Interviewer: The target is an ASCH domain-containing protein from Lactobacillaceae: MEKSQKIQQYWERFKTERDIQDDYYLAEQFGYGKETGDELAELIIAGIKTATSSALELYEDDEPKPKVGAYTILLDGSGLPACVIRTEKVEIVNFDKVSAAHAKREGEGDRSLKYWREGHKDFFEKEYQLTGKKFTTNIPCICETFTVVYI

The starting design is a 91-residue minibinder: MKEKMKRSFELFSKLSNVDEDDDDDEVYEILDELMDLPISISSFFFENGVENFANSDDEEDIELYESYKELLELLKKYRKKFKNIFAPKKI

Co-folded model of the target and the binder:
């Protein structure tokens, strides 16, 4: 059974059960790899992780950027639907200006700003290198908050 | 450097046989190795100046530059094909 069919069926079930009129969604895994993807999905479902960050400069012109009100089917580390989240707030904040409050909402590790900075620096440095761009602590981050609207 | 590029191309060749909808544990192992090799290769070119290889009088440098360009195209292609597991944007 193909993953794309499971994702589409999950979206149709969500729409039907919650009377959703919107027909657009994204399907995304958070974090790289199976183990991290599963861990982040678990934190989100548990209500511990209510925010995420991405690097503005890594979005291609044809890729949708985070938008308030957007629905995302969150994928676990196996690429399967875990829940639906809705983006509630979007702010662009330079990496070195991300607040301790946002780091706490991301809910990872000990939820400290130090933990957030170390983990996100490691992640963004690798992603920037793979796209031929240079990471600095001044890069613009897209900081989102979201709610789980379906499991 | 040539060995790292050769290995990277070999790994991309293995990915060419995988359906983006039906991946397995072998894909995750390939992607784990592909995360480290291209990073090392790109760091080498970035720190030495890509233009210096492209404009060199040494045929080995020019060949290395052409291989690097091919690697970047493959990387872009497969990060798009396996976007959810190879190129997540959010953590």
């Amino acid at each position: 059974m193909e993953k794309s069919q499971k994702i589409q069926q999950y979206w149709e079930r969500f729409k039907t059960e919650r009377d959703i009129q919107d027909d657009y969604y994204l399907a995304e895994q958070f974090g790289y790899g199976k183990e991290t993807g599963d861990e982040l999905a678990e934190l989100i479902i548990a209500g511990i992780k209510t925010a995420t960050s991405s690097a503005l400069e890594l979005y291609e012109d044809d890729e949708p950027k985070p938008k308030v009100g957007a629905y995302t089917i969150l994928l676990d580390g196996s690429g399967l639907p875990a829940c639906v989240i809705r983006t509630e707030k979007v702010e662009i904040v330079n990496f070195d200006k991300v607040s301790a409050a946002h780091a706490k909402r991301e809910g990872e590790g000990d939820r400290s700003l130090k933990y957030w900075r170390e983990g996100h620096k490691d992640f963004f440095e690798k992603e920037y290198q793979l796209t031929g761009k240079k990471f600095t602590t001044n890069i613009p981050c897209i900081c989102e908050t979201f709610t789980v609207v379906y499991i | 450097m040539k060995e790292k590029m050769k290995r990277s191309f070999e790994l991309f060749s293995k990915l060419s046989n995988v359906d983006e909808d039906d991946d397995d544990d072998e894909v995750y192992e390939i992607l784990d190795e592909l995360m480290d090799l291209p990073i090392s290769i790109s760091s080498f070119f970035f720190e030495n100046g890509v233009e210096n290889f492209a404009n060199s009088d040494d045929e080995e440098d020019i060949e290395l530059y052409e291989s690097y360009k091919e690697l970047l195209e493959l990387l872009k292609k497969y990060r798009k094909k396996f976007k959810n597991i190879f190129a997540p944007k959010k953590i």

How does it sit?

Designer: All structures and binding outcomes here are predictions, with no measurements behind them. Binder helices 2 and 4 surround target Leu130, while the binder's C-terminal tail runs past target Gly31 and Tyr32 toward His120 and Phe123. Each trial alters the best binder so far, called the parent.

Interviewer: What does p.Asp22Leu do in the binder's early loop?

Designer: It is predicted to be tolerated. Removing a negative charge near target Glu2 brings no net gain, and binder Asp21 loses its hydrogen bond to target Ser4.

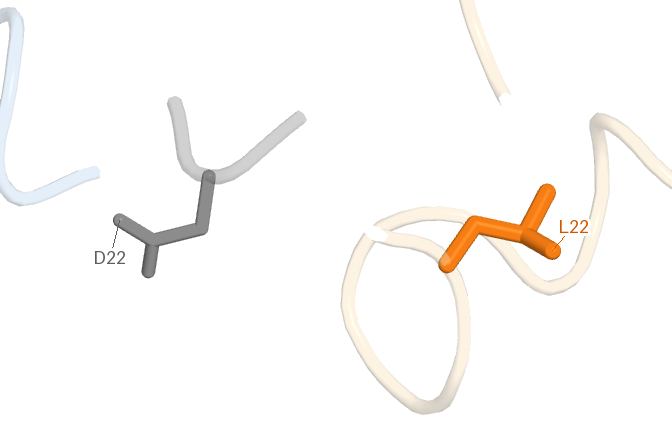
Close-up of p.Asp22Leu, old binder overlaid on the new pose, with the old side chain gray, the new orange, and target residues, otherwise blue, too distant to appear. Here and below, any dashes link polar atoms that lie close in one sampled model; the text counts only contacts that most of the models share.

Interviewer: And p.Lys89Gln, in the tail?

Designer: That is predicted to weaken binding. Lysine lies against target Tyr59 and pairs with Glu63. Neutral glutamine cannot form that salt bridge, and meets target Tyr32, Phe123 and Glu127 in a shifted pose.

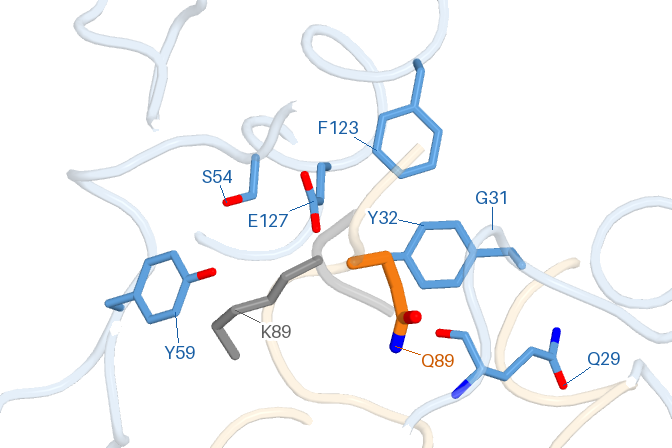
The p.Lys89Gln site with target Tyr32, Tyr59, Phe123 and Glu127.

Interviewer: What about p.Lys89Leu?

Designer: Leucine is predicted to be tolerated. It also loses the salt bridge, but keeps target Tyr59 and adds Leu58, so hydrophobic packing may compensate. The parent stays.

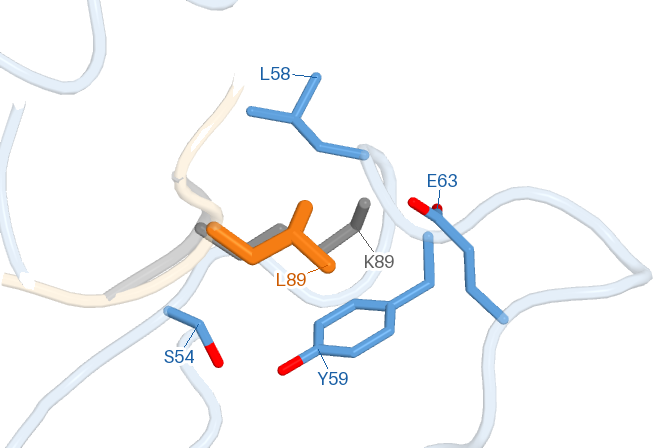
The p.Lys89Leu site with target Leu58, Tyr59 and Glu63.

Interviewer: How about p.Phe46Glu in helix 2 with p.Lys83Pro in helix 4?

Designer: The pair is predicted to leave binding about level. Neither position holds a steady target contact before or after.

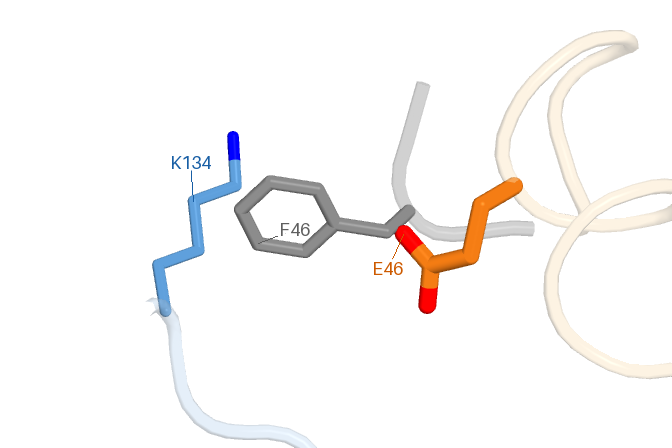
Substitution p.Phe46Glu with target Lys134.

Interviewer: What happens with p.Arg79Tyr, in helix 4?

Designer: It is predicted to be severely damaging. Arginine forms a salt bridge with target Glu127 and rests against Leu130. Tyrosine lacks its charge and flexibility, a plausible cause, though the variant cannot be placed reliably.

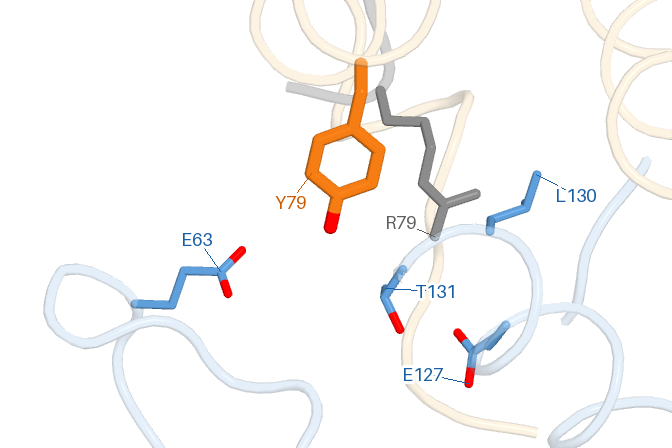
Substitution p.Arg79Tyr with target Glu63, Glu127 and Leu130.

Interviewer: And p.Arg79His?

Designer: Histidine is predicted to weaken binding. Shorter and mostly neutral, it keeps neither of arginine's contacts. Both replacements suggest that this site suits a long, positive side chain.

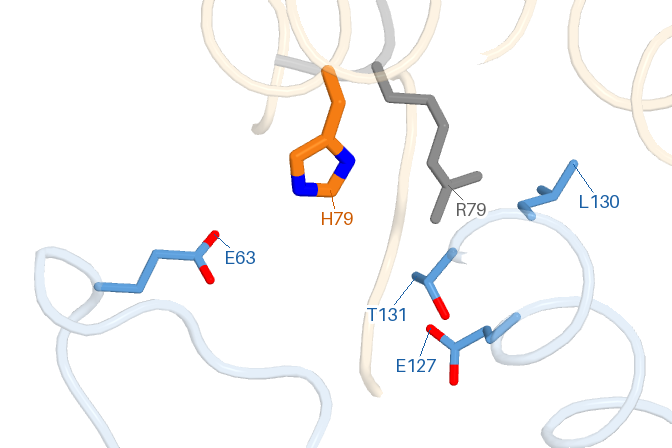
Substitution p.Arg79His with target Glu63, Glu127 and Leu130.

Interviewer: What of p.Phe86Ala in helix 4 with p.Ile91Met at the tail's tip?

Designer: Together they are predicted to be damaging. Alanine, like phenylalanine, only grazes target Tyr32. Methionine keeps target His120 and Phe123 and adds Gly119, but the backbone hydrogen bond with target Ser53 disappears. Neither substitution can be blamed alone.

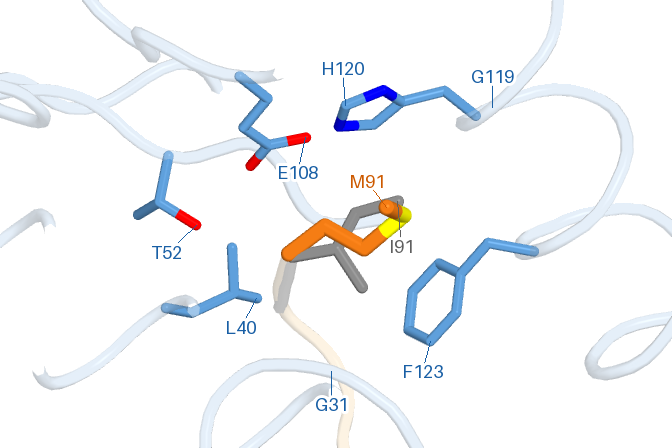
View of p.Ile91Met with target Gly119, His120 and Phe123.

Interviewer: And p.Met35Leu with p.Ile39Val, both in helix 2?

Designer: They are predicted to be tolerated. Both remain hydrophobic against target Leu130, and leucine retains target Tyr32, although the smaller valine no longer reaches target Lys126.

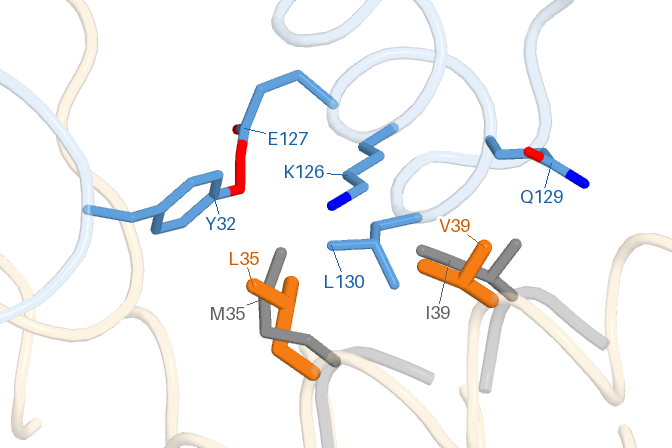
View of p.Met35Leu and p.Ile39Val with target Tyr32, Lys126 and Leu130.

Interviewer: How does p.Phe86Asp fare?

Designer: It is predicted to weaken binding greatly, leaving no dependable pose. Phenylalanine's faint contact with target Tyr32 doesn't explain so large an effect. Perhaps a charge here disturbs the helix leading into the tail.

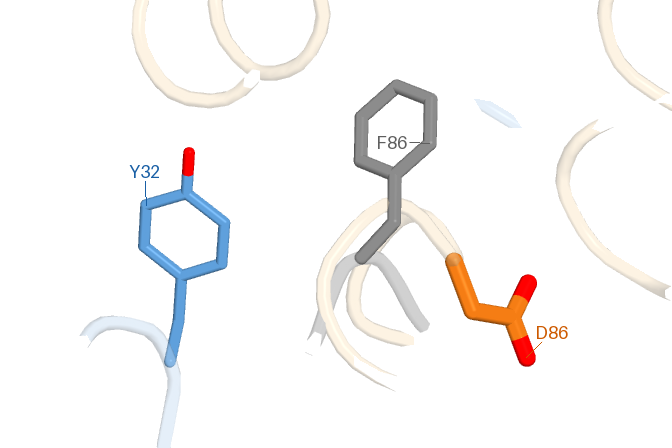
The p.Phe86Asp variant overlaid on the parent's pose, with target Tyr32.

Interviewer: What about p.Ile91Phe?

Designer: The ring is predicted to be tolerated. It preserves backbone hydrogen bonds to target Lys49, Thr52 and Ser53, and packing against His120 and Phe123. It also reaches target Gly31 and Leu40, suggesting spare room, but isn't carried forward.

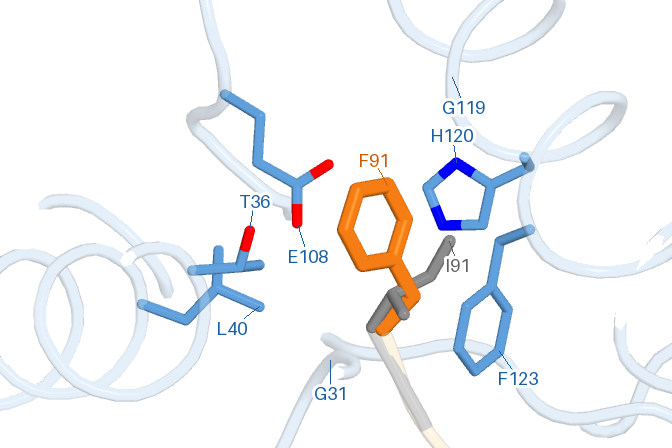
View of p.Ile91Phe with target Gly31, Leu40, His120 and Phe123.

Interviewer: And p.Ser42Asn, in helix 2?

Designer: Predicted binding hardly changes. Serine only brushes target Gln129, whereas the longer asparagine hydrogen-bonds to its backbone. That bond may merely replace one with water.

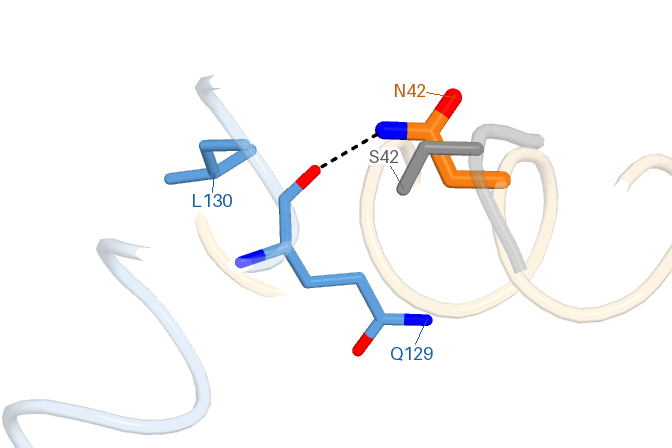
The p.Ser42Asn site with target Gln129 and Leu130.

Interviewer: What does p.Asp21Asn do in the early loop?

Designer: It is predicted to be tolerated. Asparagine removes the like charge near target Glu2, but gives up packing there and the hydrogen bond to target Ser4. These effects may cancel.

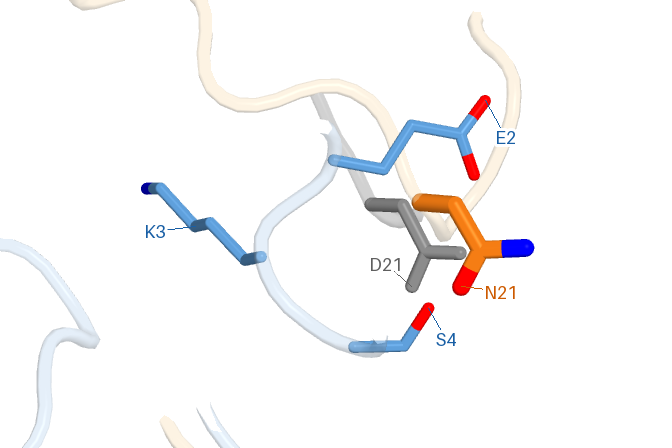
The p.Asp21Asn site with target Glu2, Lys3 and Ser4.

Interviewer: How about p.Ile39Asn with p.Lys89Val?

Designer: This trial is predicted to be severely damaging, and its pose is uncertain. It makes a hydrophobic contact with target Lys126 and Leu130 polar, and removes the charge paired with target Glu63. Either or both could be responsible.

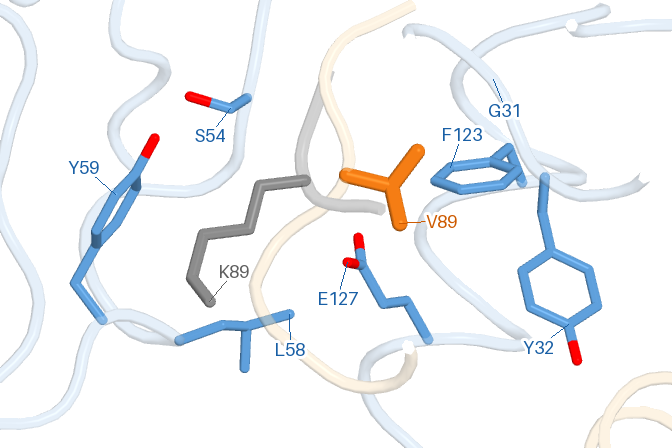
Substitution p.Lys89Val with target Tyr32, Leu58, Tyr59 and Phe123.

Interviewer: And p.Lys89Ile alone?

Designer: Binding is predicted to weaken. The residue leaves target Tyr59 and Glu63 for Gly31, Tyr32 and Phe123. The pose shifts, and binder Arg79 loses its bridge to target Glu127. Since leucine is tolerated, shape seems to matter, with isoleucine's branch near the backbone perhaps fitting poorly.

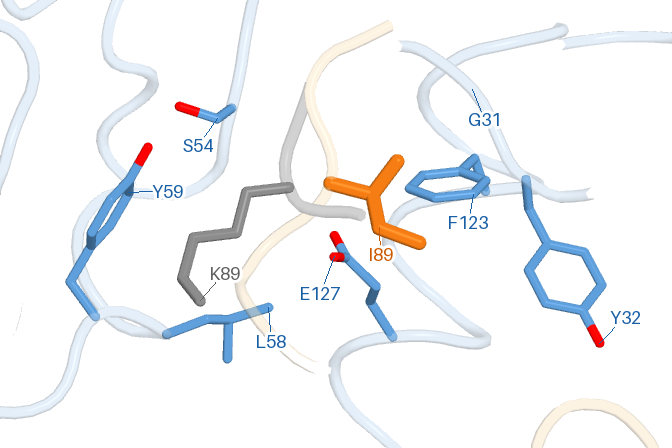
Substitution p.Lys89Ile with target Gly31, Tyr32, Tyr59 and Phe123.

Interviewer: What of p.Lys14Leu, in helix 1?

Designer: It is predicted to be neutral. Neither residue steadily engages the target, and the starting design remains the parent.

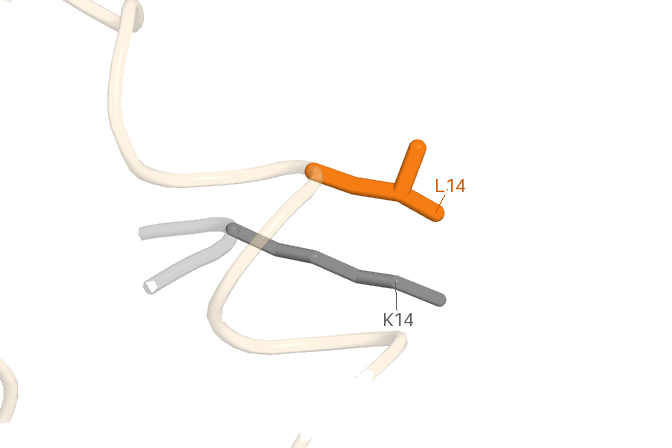
View of p.Lys14Leu, with no target residue near enough to draw.

Interviewer: And p.Phe46Leu, in helix 2?

Designer: That is predicted to strengthen binding, and becomes the parent. Phenylalanine has no steady contact, but leucine settles against target Gly132. Binder Leu72 also reaches that glycine, and binder Ser42 hydrogen-bonds to target Gln129's backbone. A smaller hydrophobic side chain may let the helices seat more closely.

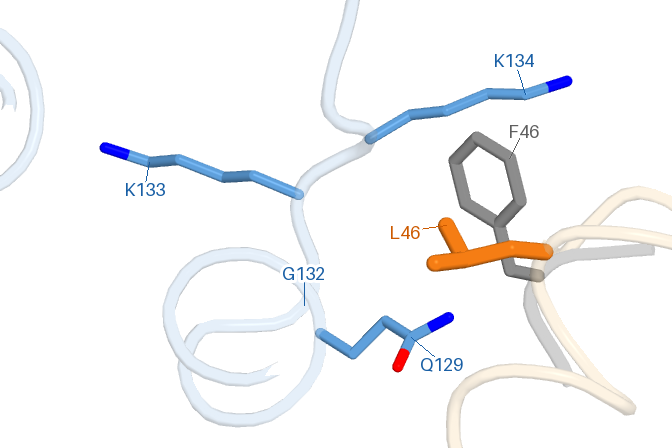
View of p.Phe46Leu with target Gln129, Gly132 and Lys133.

Interviewer: What about p.Val27Ala with p.Pro38Ile, also in helix 2?

Designer: The pair is predicted to be advantageous, and both are kept. Binder position 27 still has no steady contact, while isoleucine packs against target Leu130, which proline only skims in the parent. Binder Leu72 gains target Thr131, and binder Lys89 bonds to target Leu58's backbone, though binder Arg79 leaves target Leu130. Replacing proline might also steady the helix, but neither substitution is tried alone.

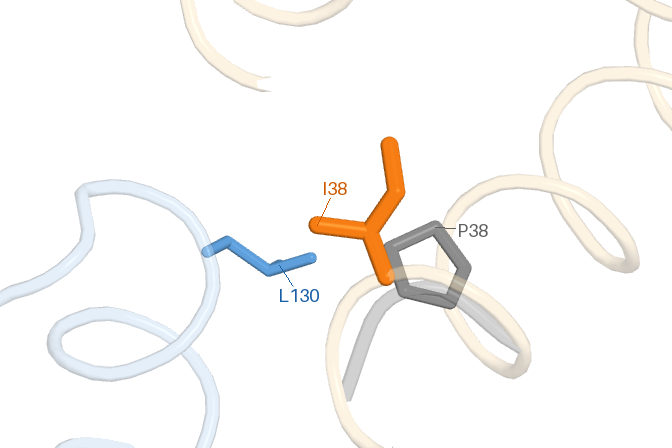
View of p.Pro38Ile with target Leu130.

Interviewer: Which design is best overall?

Designer: The one carrying p.Val27Ala, p.Pro38Ile and p.Phe46Leu. It has a confidently modelled interface and is predicted to bind far better than the start: MKEKMKRSFELFSKLSNVDEDDDDDEAYEILDELMDLIISISSFFLENGVENFANSDDEEDIELYESYKELLELLKKYRKKFKNIFAPKKI

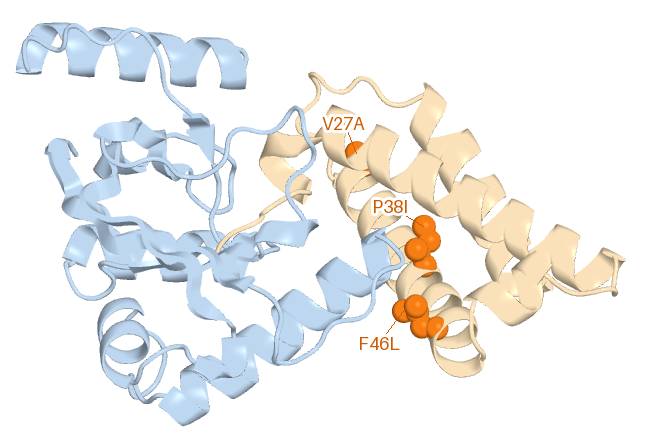
The final complex, target pale blue and binder pale orange, with side chains changed from the start as orange spheres.

Interviewer: So what does this target want from a binder?

Designer: The predictions favor hydrophobic side chains at binder positions 35, 38, 39 and 75 around target Leu130, with Ile38 supported only alongside Ala27. They favor leucine at binder position 46, which finally rests against target Lys133, and a long positive side chain at 79 facing target Glu127.

In the tail, binder Lys90 pairs with target Glu28 and Glu144, though no trial varies it. Binder position 89 suits lysine or leucine against target Tyr59, and 91 suits isoleucine or phenylalanine with its backbone bonds intact.

In the binder, the predictions argue against tyrosine or histidine at 79, aspartate at 86, glutamine or isoleucine at 89, and the pairs Ala86 with Met91 and Asn39 with Val89.